# An Antibody Fv on a Dehydratase Surface

The target was a dehydratase, an enzyme of the class that removes water from its substrates; the chain shown may be only one domain of it.

Target sequence: MAGIGIKSFEEFRIGDTATFSKTITDAEITLFAAVSGDHYPLHVDEEYAKTTRFGRRAAHGMLSASLLSTVQGMILQRPGGIYVEQTLHFRRPVFVGDTLTATSEVTELLPEQRRFRCKTTVVNQRGEVVVDGQALLQKDER

The binder was an antibody Fv, a heavy chain variable domain (HC) paired with a light chain one (LC). Residues were numbered sequentially along each chain as shown, not by an antibody scheme.

Starting binder sequence: VH: QVQLQQSGAELVRPGTSVKVSCKASGYSFIFSDMEWIKQRPGQGLEWIGVIDPYDGETNYNEKFRVKATLTADKSSSTAYMQLSSLTSDDSAVYFCARGALRYWGQGTLVTVSA VL: DIVMTQAAPSVPVTPGESVSISCRSSKSILSKHGLILLFWFLQRPGQSPQVLIYRVSNRESGVPDRFSGSGSGTAFTLRISRVEAEDVGVYYCMQKLENRYTFGSGTRLEIK

Modelled complex:
Amino acid sequence: MAGIGIKSFEEFRIGDTATFSKTITDAEITLFAAVSGDHYPLHVDEEYAKTTRFGRRAAHGMLSASLLSTVQGMILQRPGGIYVEQTLHFRRPVFVGDTLTATSEVTELLPEQRRFRCKTTVVNQRGEVVVDGQALLQKDER
Amino acid sequence: QVQLQQSGAELVRPGTSVKVSCKASGYSFIFSDMEWIKQRPGQGLEWIGVIDPYDGETNYNEKFRVKATLTADKSSSTAYMQLSSLTSDDSAVYFCARGALRYWGQGTLVTVSA
Amino acid sequence: DIVMTQAAPSVPVTPGESVSISCRSSKSILSKHGLILLFWFLQRPGQSPQVLIYRVSNRESGVPDRFSGSGSGTAFTLRISRVEAEDVGVYYCMQKLENRYTFGSGTRLEIK
């Protein structure tokens, strides 16, 4: 498995990356609406969405960003660590059937706090940026 | 229906500037990058650059960094490309395109003639 | 910059036969996201280019299944089975690494 062996803070290096891909289906949107409580008709009502500037149902921006949780917690840190901070810039809508790829790249190491910063990006199946931002993570002992 | 309507053909003299427009309709203008592409007669395609209408951020092909200036007007849903210090090498058809080049305008012929 | 090379400037074909068009990148175009953003376009005479294939092998909506894309590493191929008269035009590959685009020089498909 590429990138395996990240076990302690001292093993992280600037440039370490991790990715996770998922296709957003109607089921994902419906479950996220239920979990988050966000039933805004743009996400769940096709007839309503047709009247908006989006033209069709769009996934929650936060659903798209949620893929970063998998990237950070399960893949980059193998698993473990604490999510300290995340900035998010929502660039483009996501629609049913889009395949998203979330990526995290280590850009800075902060040894005194056992923390590191990552550049985080979610792109769609055409390579268009849907969400970008930065994360601050903490790696306690495994 | 997504449409990109470009301004009409331009006949201009060397050393001047020209501004080509690309009016978008059928989608939310700020949610998609706008790309510009050059094609000389009988020649292939060259990418000029891209503008993100959301924040105005641009990325240029280095060959065109001085030649072209890309802008966007959110209120009119229109992207613009200005070509400066025109020479005969700038005579071409110029396309706008969006969505990772999924949708293309009809092209604008620019002819630079003494 | 990444150079995209289409070695054949033209390819003649008899209607109903199959043809392959090759494209090579000067270096890997695998993104940090694990995606290869390689596209194929057709420009028919007097028209704007149209996308046929995105991300190496995915057909754009409305593109017939006789068009297929494949490839890995730095070598990519567009295959057109059962060529029809409407397929005449120039085919371009394009890469989109780091939101910077380069096109191949184009391959003209000619009906014999």

The site was rich in positive charge. Target loops supplied four arginines, R53, R91, R92 and R126, with F54, P93, N124, Q125, G127 and E128 nearby. Target strands added a polar face of threonines, including T17, T19, T103 and T121, plus V123 and the acidic E105.

The starting design met this surface with both chains. On HC, D33 and D55 formed salt bridges with target R92 and R91. On LC, K32 paired with target E105, E60 paired with target R126, and H33 hydrogen-bonded to target T103.

Both structures and outcomes here were computed, not measured: binding was judged from modelled complexes and the scores of their interfaces. Each mutant was built on the working design, and replaced it only if predicted to bind better.

## 1. LC position 55, R to Y

The first swap was R to Y at LC position 55, in CDR-L2. The arginine lay against target Q125 and hydrogen-bonded to that residue's backbone.

Binding after R to Y was predicted to be much weaker, so the starting design remained the working design. The model did not settle on a dependable complex, which left no new contacts to read. A likely reason is that tyrosine, being uncharged, was a poor stand-in for arginine's polar reach to Q125.

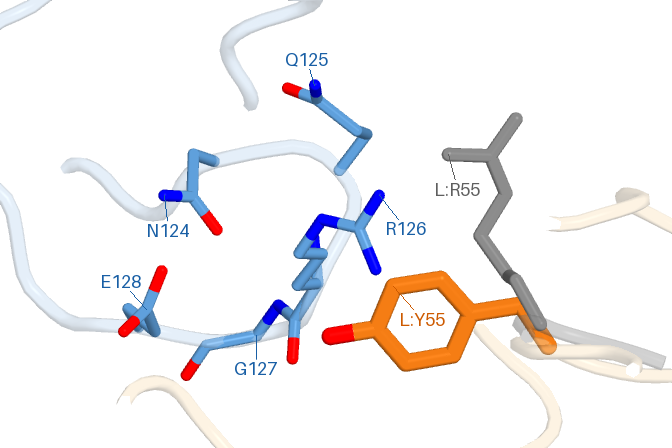
LC R55Y laid onto the earlier design's pose, with the old side chain in gray, the new one in orange and target N124, Q125, R126, G127 and E128 in blue. Throughout, dashed lines are the polar contacts of just the one model drawn; some don't hold up in repeat predictions, and the text doesn't count them.

## 2. HC position 102, R to E, with LC position 30, L to Y

This mutant carried two swaps: R to E at HC position 102, in CDR-H3, and L to Y at LC position 30, in CDR-L1. HC R102 rested against target R126, although both carry positive charge. LC L30 had no steady contact with the target.

The predicted consequence of the pair was severely weakened binding, and the working design stayed put. On paper, glutamate should suit an arginine neighbor better than another arginine does. The modelled complex was too uncertain to show why that did not help, and the two swaps could not be separated.

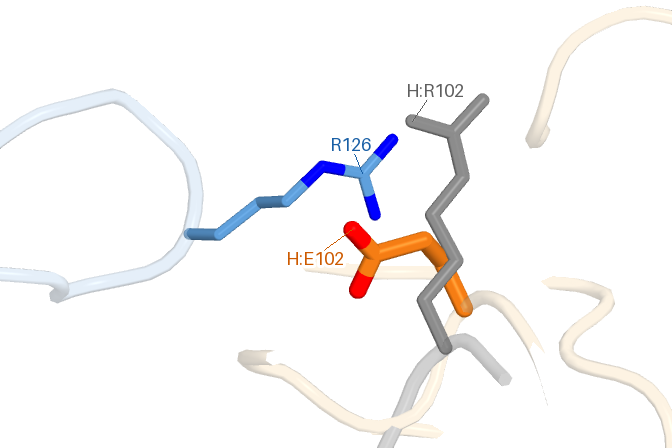
HC R102E beside target R126.

## 3. HC position 28, S to G

Next came S to G at HC position 28, in CDR-H1, where the serine side chain sat against target R53.

With S to G, binding came out stronger than for the working design, by prediction, and the mutant took its place. Glycine kept only a marginal contact with R53, so the gain did not come from added contact. Perhaps the smaller residue relieved some crowding, but the contacts alone did not establish that.

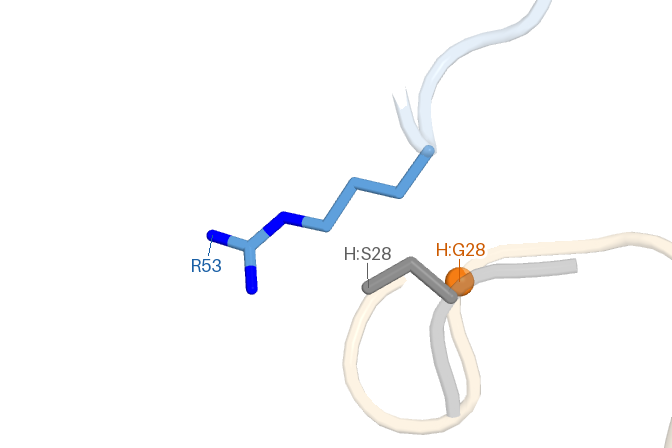
HC S28G beside target R53.

## 4. HC position 31, F to D, with LC position 35, L to M

Two swaps arrived together here, both in first CDR loops: F to D at HC position 31 and L to M at LC position 35. HC F31 lay against target R53, F54 and P93, and its backbone hydrogen-bonded to target R92. LC L35 only grazed target T101, V123 and N124.

The double swap improved predicted binding, and the mutant became the working design. HC D31 now formed a salt bridge with R53 while still touching P93, and LC M35 reached target Q125. Negative charge facing an arginine probably helped, though the methionine's share remained unknown.

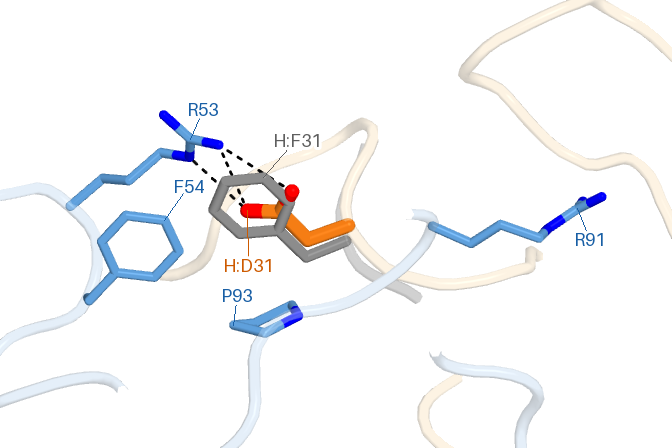
HC F31D with target R53, F54, R91 and P93.

## 5. LC position 54, Y to N, with LC position 96, K to R

The next mutant combined Y to N at LC position 54, a framework residue, with K to R at LC position 96, in CDR-L3. Y54 lay against target R126, and K96 hydrogen-bonded to the backbone of target G127.

Binding after these swaps was predicted to be much weaker, and the working design was kept. No reliable complex emerged. Asparagine is smaller than tyrosine and has no aromatic ring, which may have cost contact with R126; equally, the lysine-to-arginine change may have been responsible.

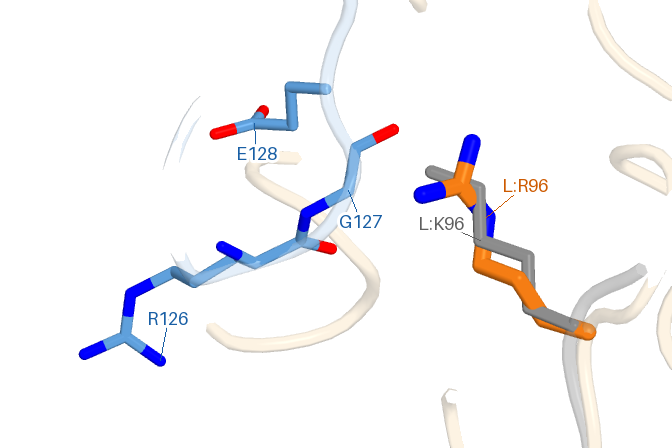
LC K96R laid onto the earlier design's pose, with target R126, G127 and E128.

## 6. HC position 31, D to E, with HC position 102, R to K

Here the swaps were D to E at HC position 31 and R to K at HC position 102. D31 held its salt bridge with target R53 and touched P93; R102 still rested against the like-charged target R126.

The predicted consequence of the pair was weakened binding, so neither swap was carried forward. E31 kept the salt bridge, gained contact with target F54 and made a backbone hydrogen bond to target R92. K102 kept its place beside R126. On LC, however, H33 lost touch with T121, Y54 with R126, and K96 its hydrogen bond to G127. Those losses may explain the drop, but not which swap caused it.

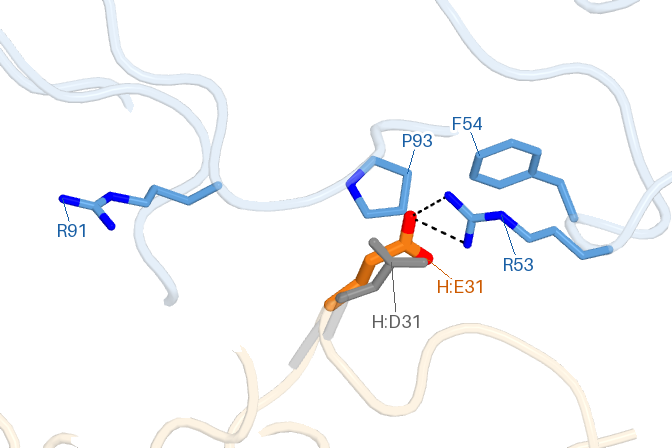
HC D31E with target R53, F54, R91 and P93.

## 7. HC position 28, G to L

This mutant returned to HC position 28 with G to L. The glycine there made only slight contact with target R53.

With G to L, binding came out weaker than for the working design, by prediction, and the glycine stayed. Leucine did lie against R53, while LC H33 lost its contact with target T121. Bulky, greasy leucine was probably a poor match for a charged arginine. Serine had also touched R53 more than glycine did, and had also ranked lower.

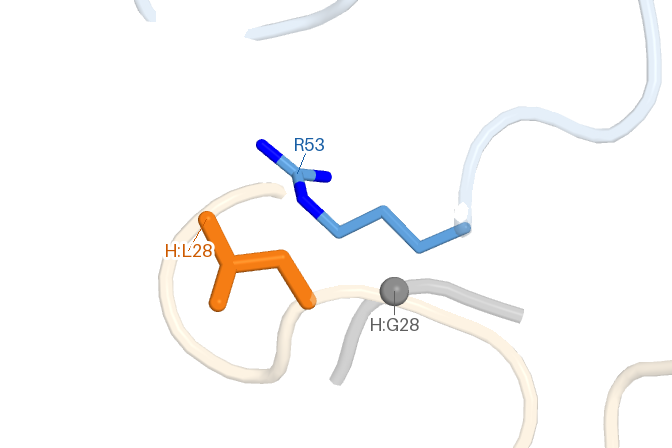
HC G28L beside target R53.

## 8. HC position 54, Y to S, with LC position 35, M to L

The two swaps were Y to S at HC position 54, in CDR-H2, and M to L at LC position 35, restoring the starting residue there. HC Y54 had no steady target contact; LC M35 lay against target Q125.

The pair had almost no effect on predicted binding, and the working design was retained. S54 also found no steady partner, and L35 went back to grazing T101, V123 and N124. LC R55 lost its hydrogen bond to the backbone of Q125. The simplest inference is that neither position mattered much, although opposite effects could have cancelled.

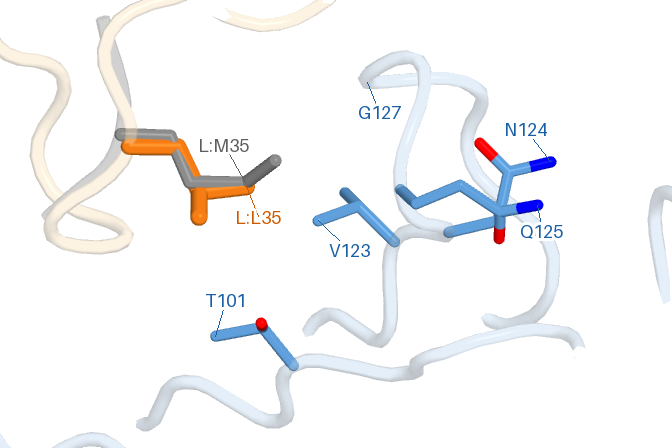
LC M35L with target T101, V123, N124, Q125 and G127.

## 9. HC position 102, R to Q

HC position 102 came up again, this time alone, with R to Q. The arginine sat beside target R126, positive charge near positive charge.

Binding after R to Q was predicted to be about the same, and the arginine was kept. Glutamine still rested against R126, without the like charge, while LC H33 lost contact with target T121. Easing the repulsion may have been offset by that loss.

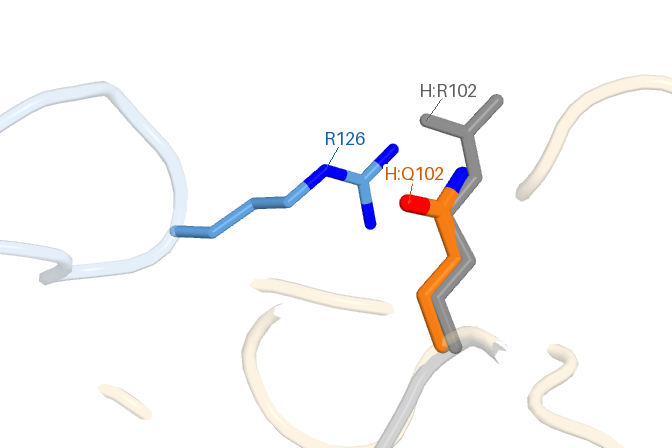
HC R102Q beside target R126.

## 10. LC position 37, L to I, with LC position 54, Y to A

This mutant paired L to I at LC position 37, in CDR-L1, with Y to A at LC position 54. L37 touched target G127, and Y54 lay against target R126.

The predicted consequence was severely weakened binding, leaving the working design unchanged. Again the model gave no trustworthy complex. Alanine removes nearly all of tyrosine's side chain, so lost contact at R126 was a plausible cause, but the isoleucine could not be cleared.

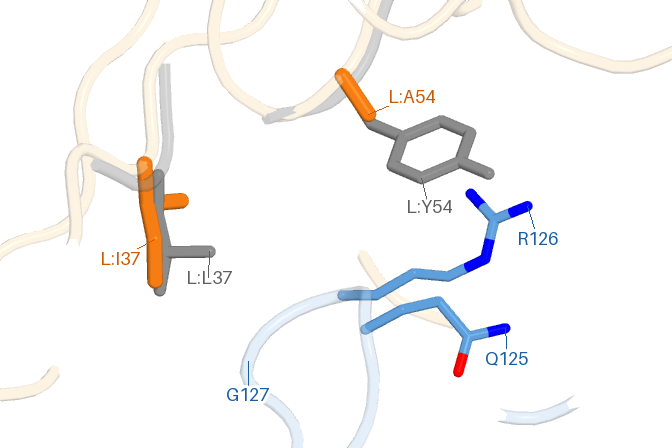
LC L37I and Y54A laid onto the earlier design's pose, with target Q125, R126 and G127.

## 11. LC position 96, K to Q

Now LC position 96 was changed by itself, K to Q. The lysine hydrogen-bonded to the backbone of target G127.

With K to Q, binding came out much weaker than for the working design, by prediction, so the lysine remained. No new contact could be read with confidence. Glutamine is shorter than lysine and uncharged, and either difference might have cost the contact with G127.

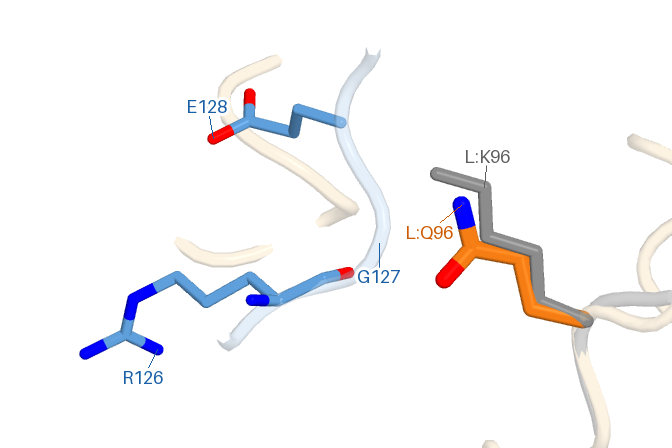
LC K96Q laid onto the earlier design's pose, with target R126, G127 and E128.

## 12. LC position 60, E to I

The single swap here was E to I at LC position 60, in CDR-L2. The glutamate formed a salt bridge with target R126.

E to I greatly weakened predicted binding, and the glutamate was kept. The complex was not modelled dependably, but the likely reason was simple: isoleucine has no charge with which to answer an arginine.

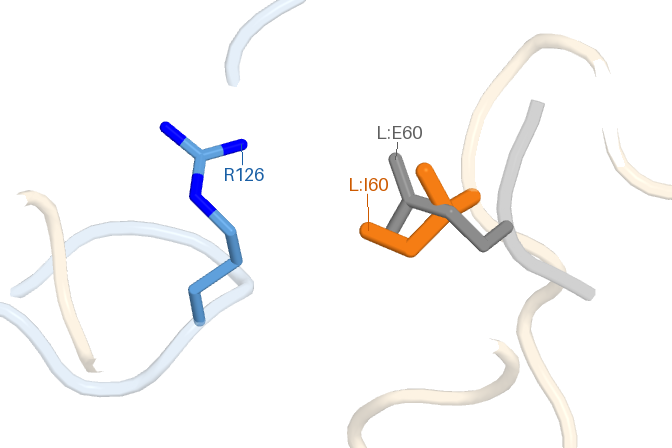
LC E60I beside target R126.

## 13. HC position 31, D to E

D to E at HC position 31 was now tried without a companion. The aspartate bridged to target R53 and touched P93.

Binding after D to E was predicted to be weaker, and the aspartate stayed. Glutamate kept both the salt bridge and the P93 contact, so the contacts did not account for the drop. The longer side chain may have fitted less comfortably.

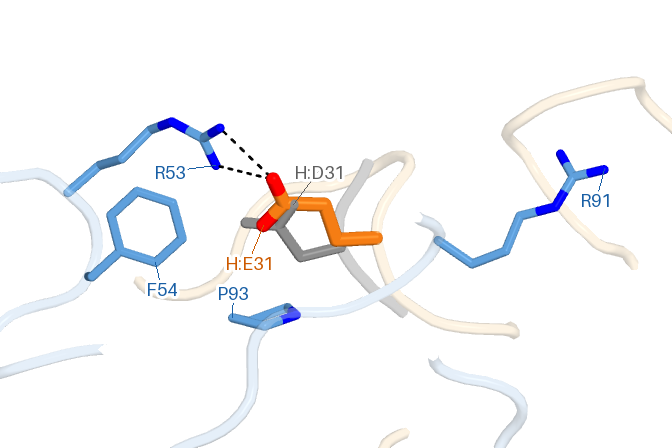
HC D31E, tested alone, with target R53, F54, R91 and P93.

## 14. LC position 34, G to R, with LC position 37, L to Y

Two CDR-L1 swaps came together: G to R at LC position 34 and L to Y at LC position 37. G34 had no steady target contact, while L37 touched target G127.

The predicted consequence was strengthened binding, and this mutant became the working design. R34 hydrogen-bonded to target T17, including its backbone, and lay against T19. Y37 touched both R126 and G127. Contacts from LC M35 and R55 to Q125, and from K96 to the G127 backbone, were lost. The new polar and aromatic contacts probably outweighed them, though the two swaps were never separated.

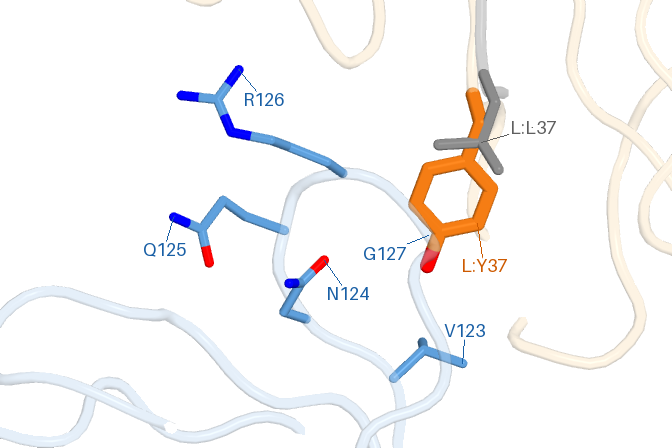
LC L37Y with target V123, N124, Q125, R126 and G127.

## 15. HC position 32, S to Y

The swap was S to Y at HC position 32, in CDR-H1. The serine made only slight contact with target R92 and E128.

With S to Y, predicted binding came out about equal to that of the working design, and the serine was retained. Y32 lay against target P93, HC A100 gained contact with R126, and LC K96 regained its hydrogen bond to G127. Against that, HC D55 lost its salt bridge with R91, so gains and losses may have balanced.

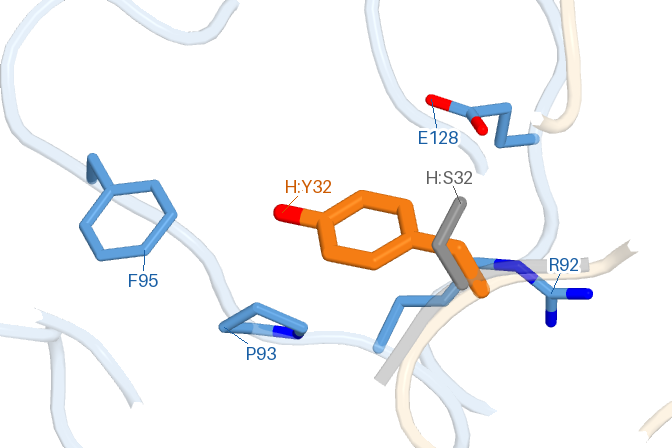
HC S32Y with target R92, P93, F95 and E128.

## The final design

The best design overall was therefore the mutant with LC R34 and Y37, which also carried HC G28, HC D31 and LC M35. It was predicted to bind far better than the start, with moderate confidence in its modelled interface.

Final binder sequence: VH: QVQLQQSGAELVRPGTSVKVSCKASGYGFIDSDMEWIKQRPGQGLEWIGVIDPYDGETNYNEKFRVKATLTADKSSSTAYMQLSSLTSDDSAVYFCARGALRYWGQGTLVTVSA VL: DIVMTQAAPSVPVTPGESVSISCRSSKSILSKHRMIYLFWFLQRPGQSPQVLIYRVSNRESGVPDRFSGSGSGTAFTLRISRVEAEDVGVYYCMQKLENRYTFGSGTRLEIK

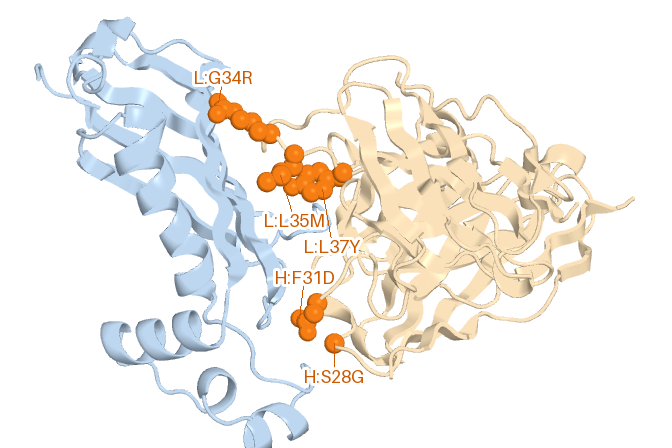
The whole final complex, with the target in pale blue, the binder in pale orange and the side chains that differ from the start as orange spheres.

## What this target wants from a binder

The predictions favored acids placed against the target's arginines. HC D31 faced R53, and aspartate outranked glutamate there even though both formed the bridge. LC E60 faced R126, where isoleucine was heavily penalized. HC D33 and D55 answered R92 and R91 but were never swapped; losing the D55 bridge in one mutant brought no clear net cost.

On LC, K96 near G127 looked hard to replace: glutamine alone fared badly, as did arginine alongside another swap. R55 did not tolerate tyrosine in the starting design, although its hydrogen bond to Q125 was later lost without an overall penalty. An aromatic residue at position 54 seemed worth keeping near R126, but both replacements came with companions. R34 toward T17 and T19, and Y37 toward R126 and G127, were favored as a pair. K32 toward E105 and H33 toward T103 were untested contacts worth preserving.

At HC position 28, small was better: glycine outranked both serine and leucine. HC position 102 tolerated glutamine, while glutamate fared badly only in company. The predictions advise against greasy residues facing the arginines, loss of charge at LC positions 60 and 96, and judging a swap by its contact with R53 alone.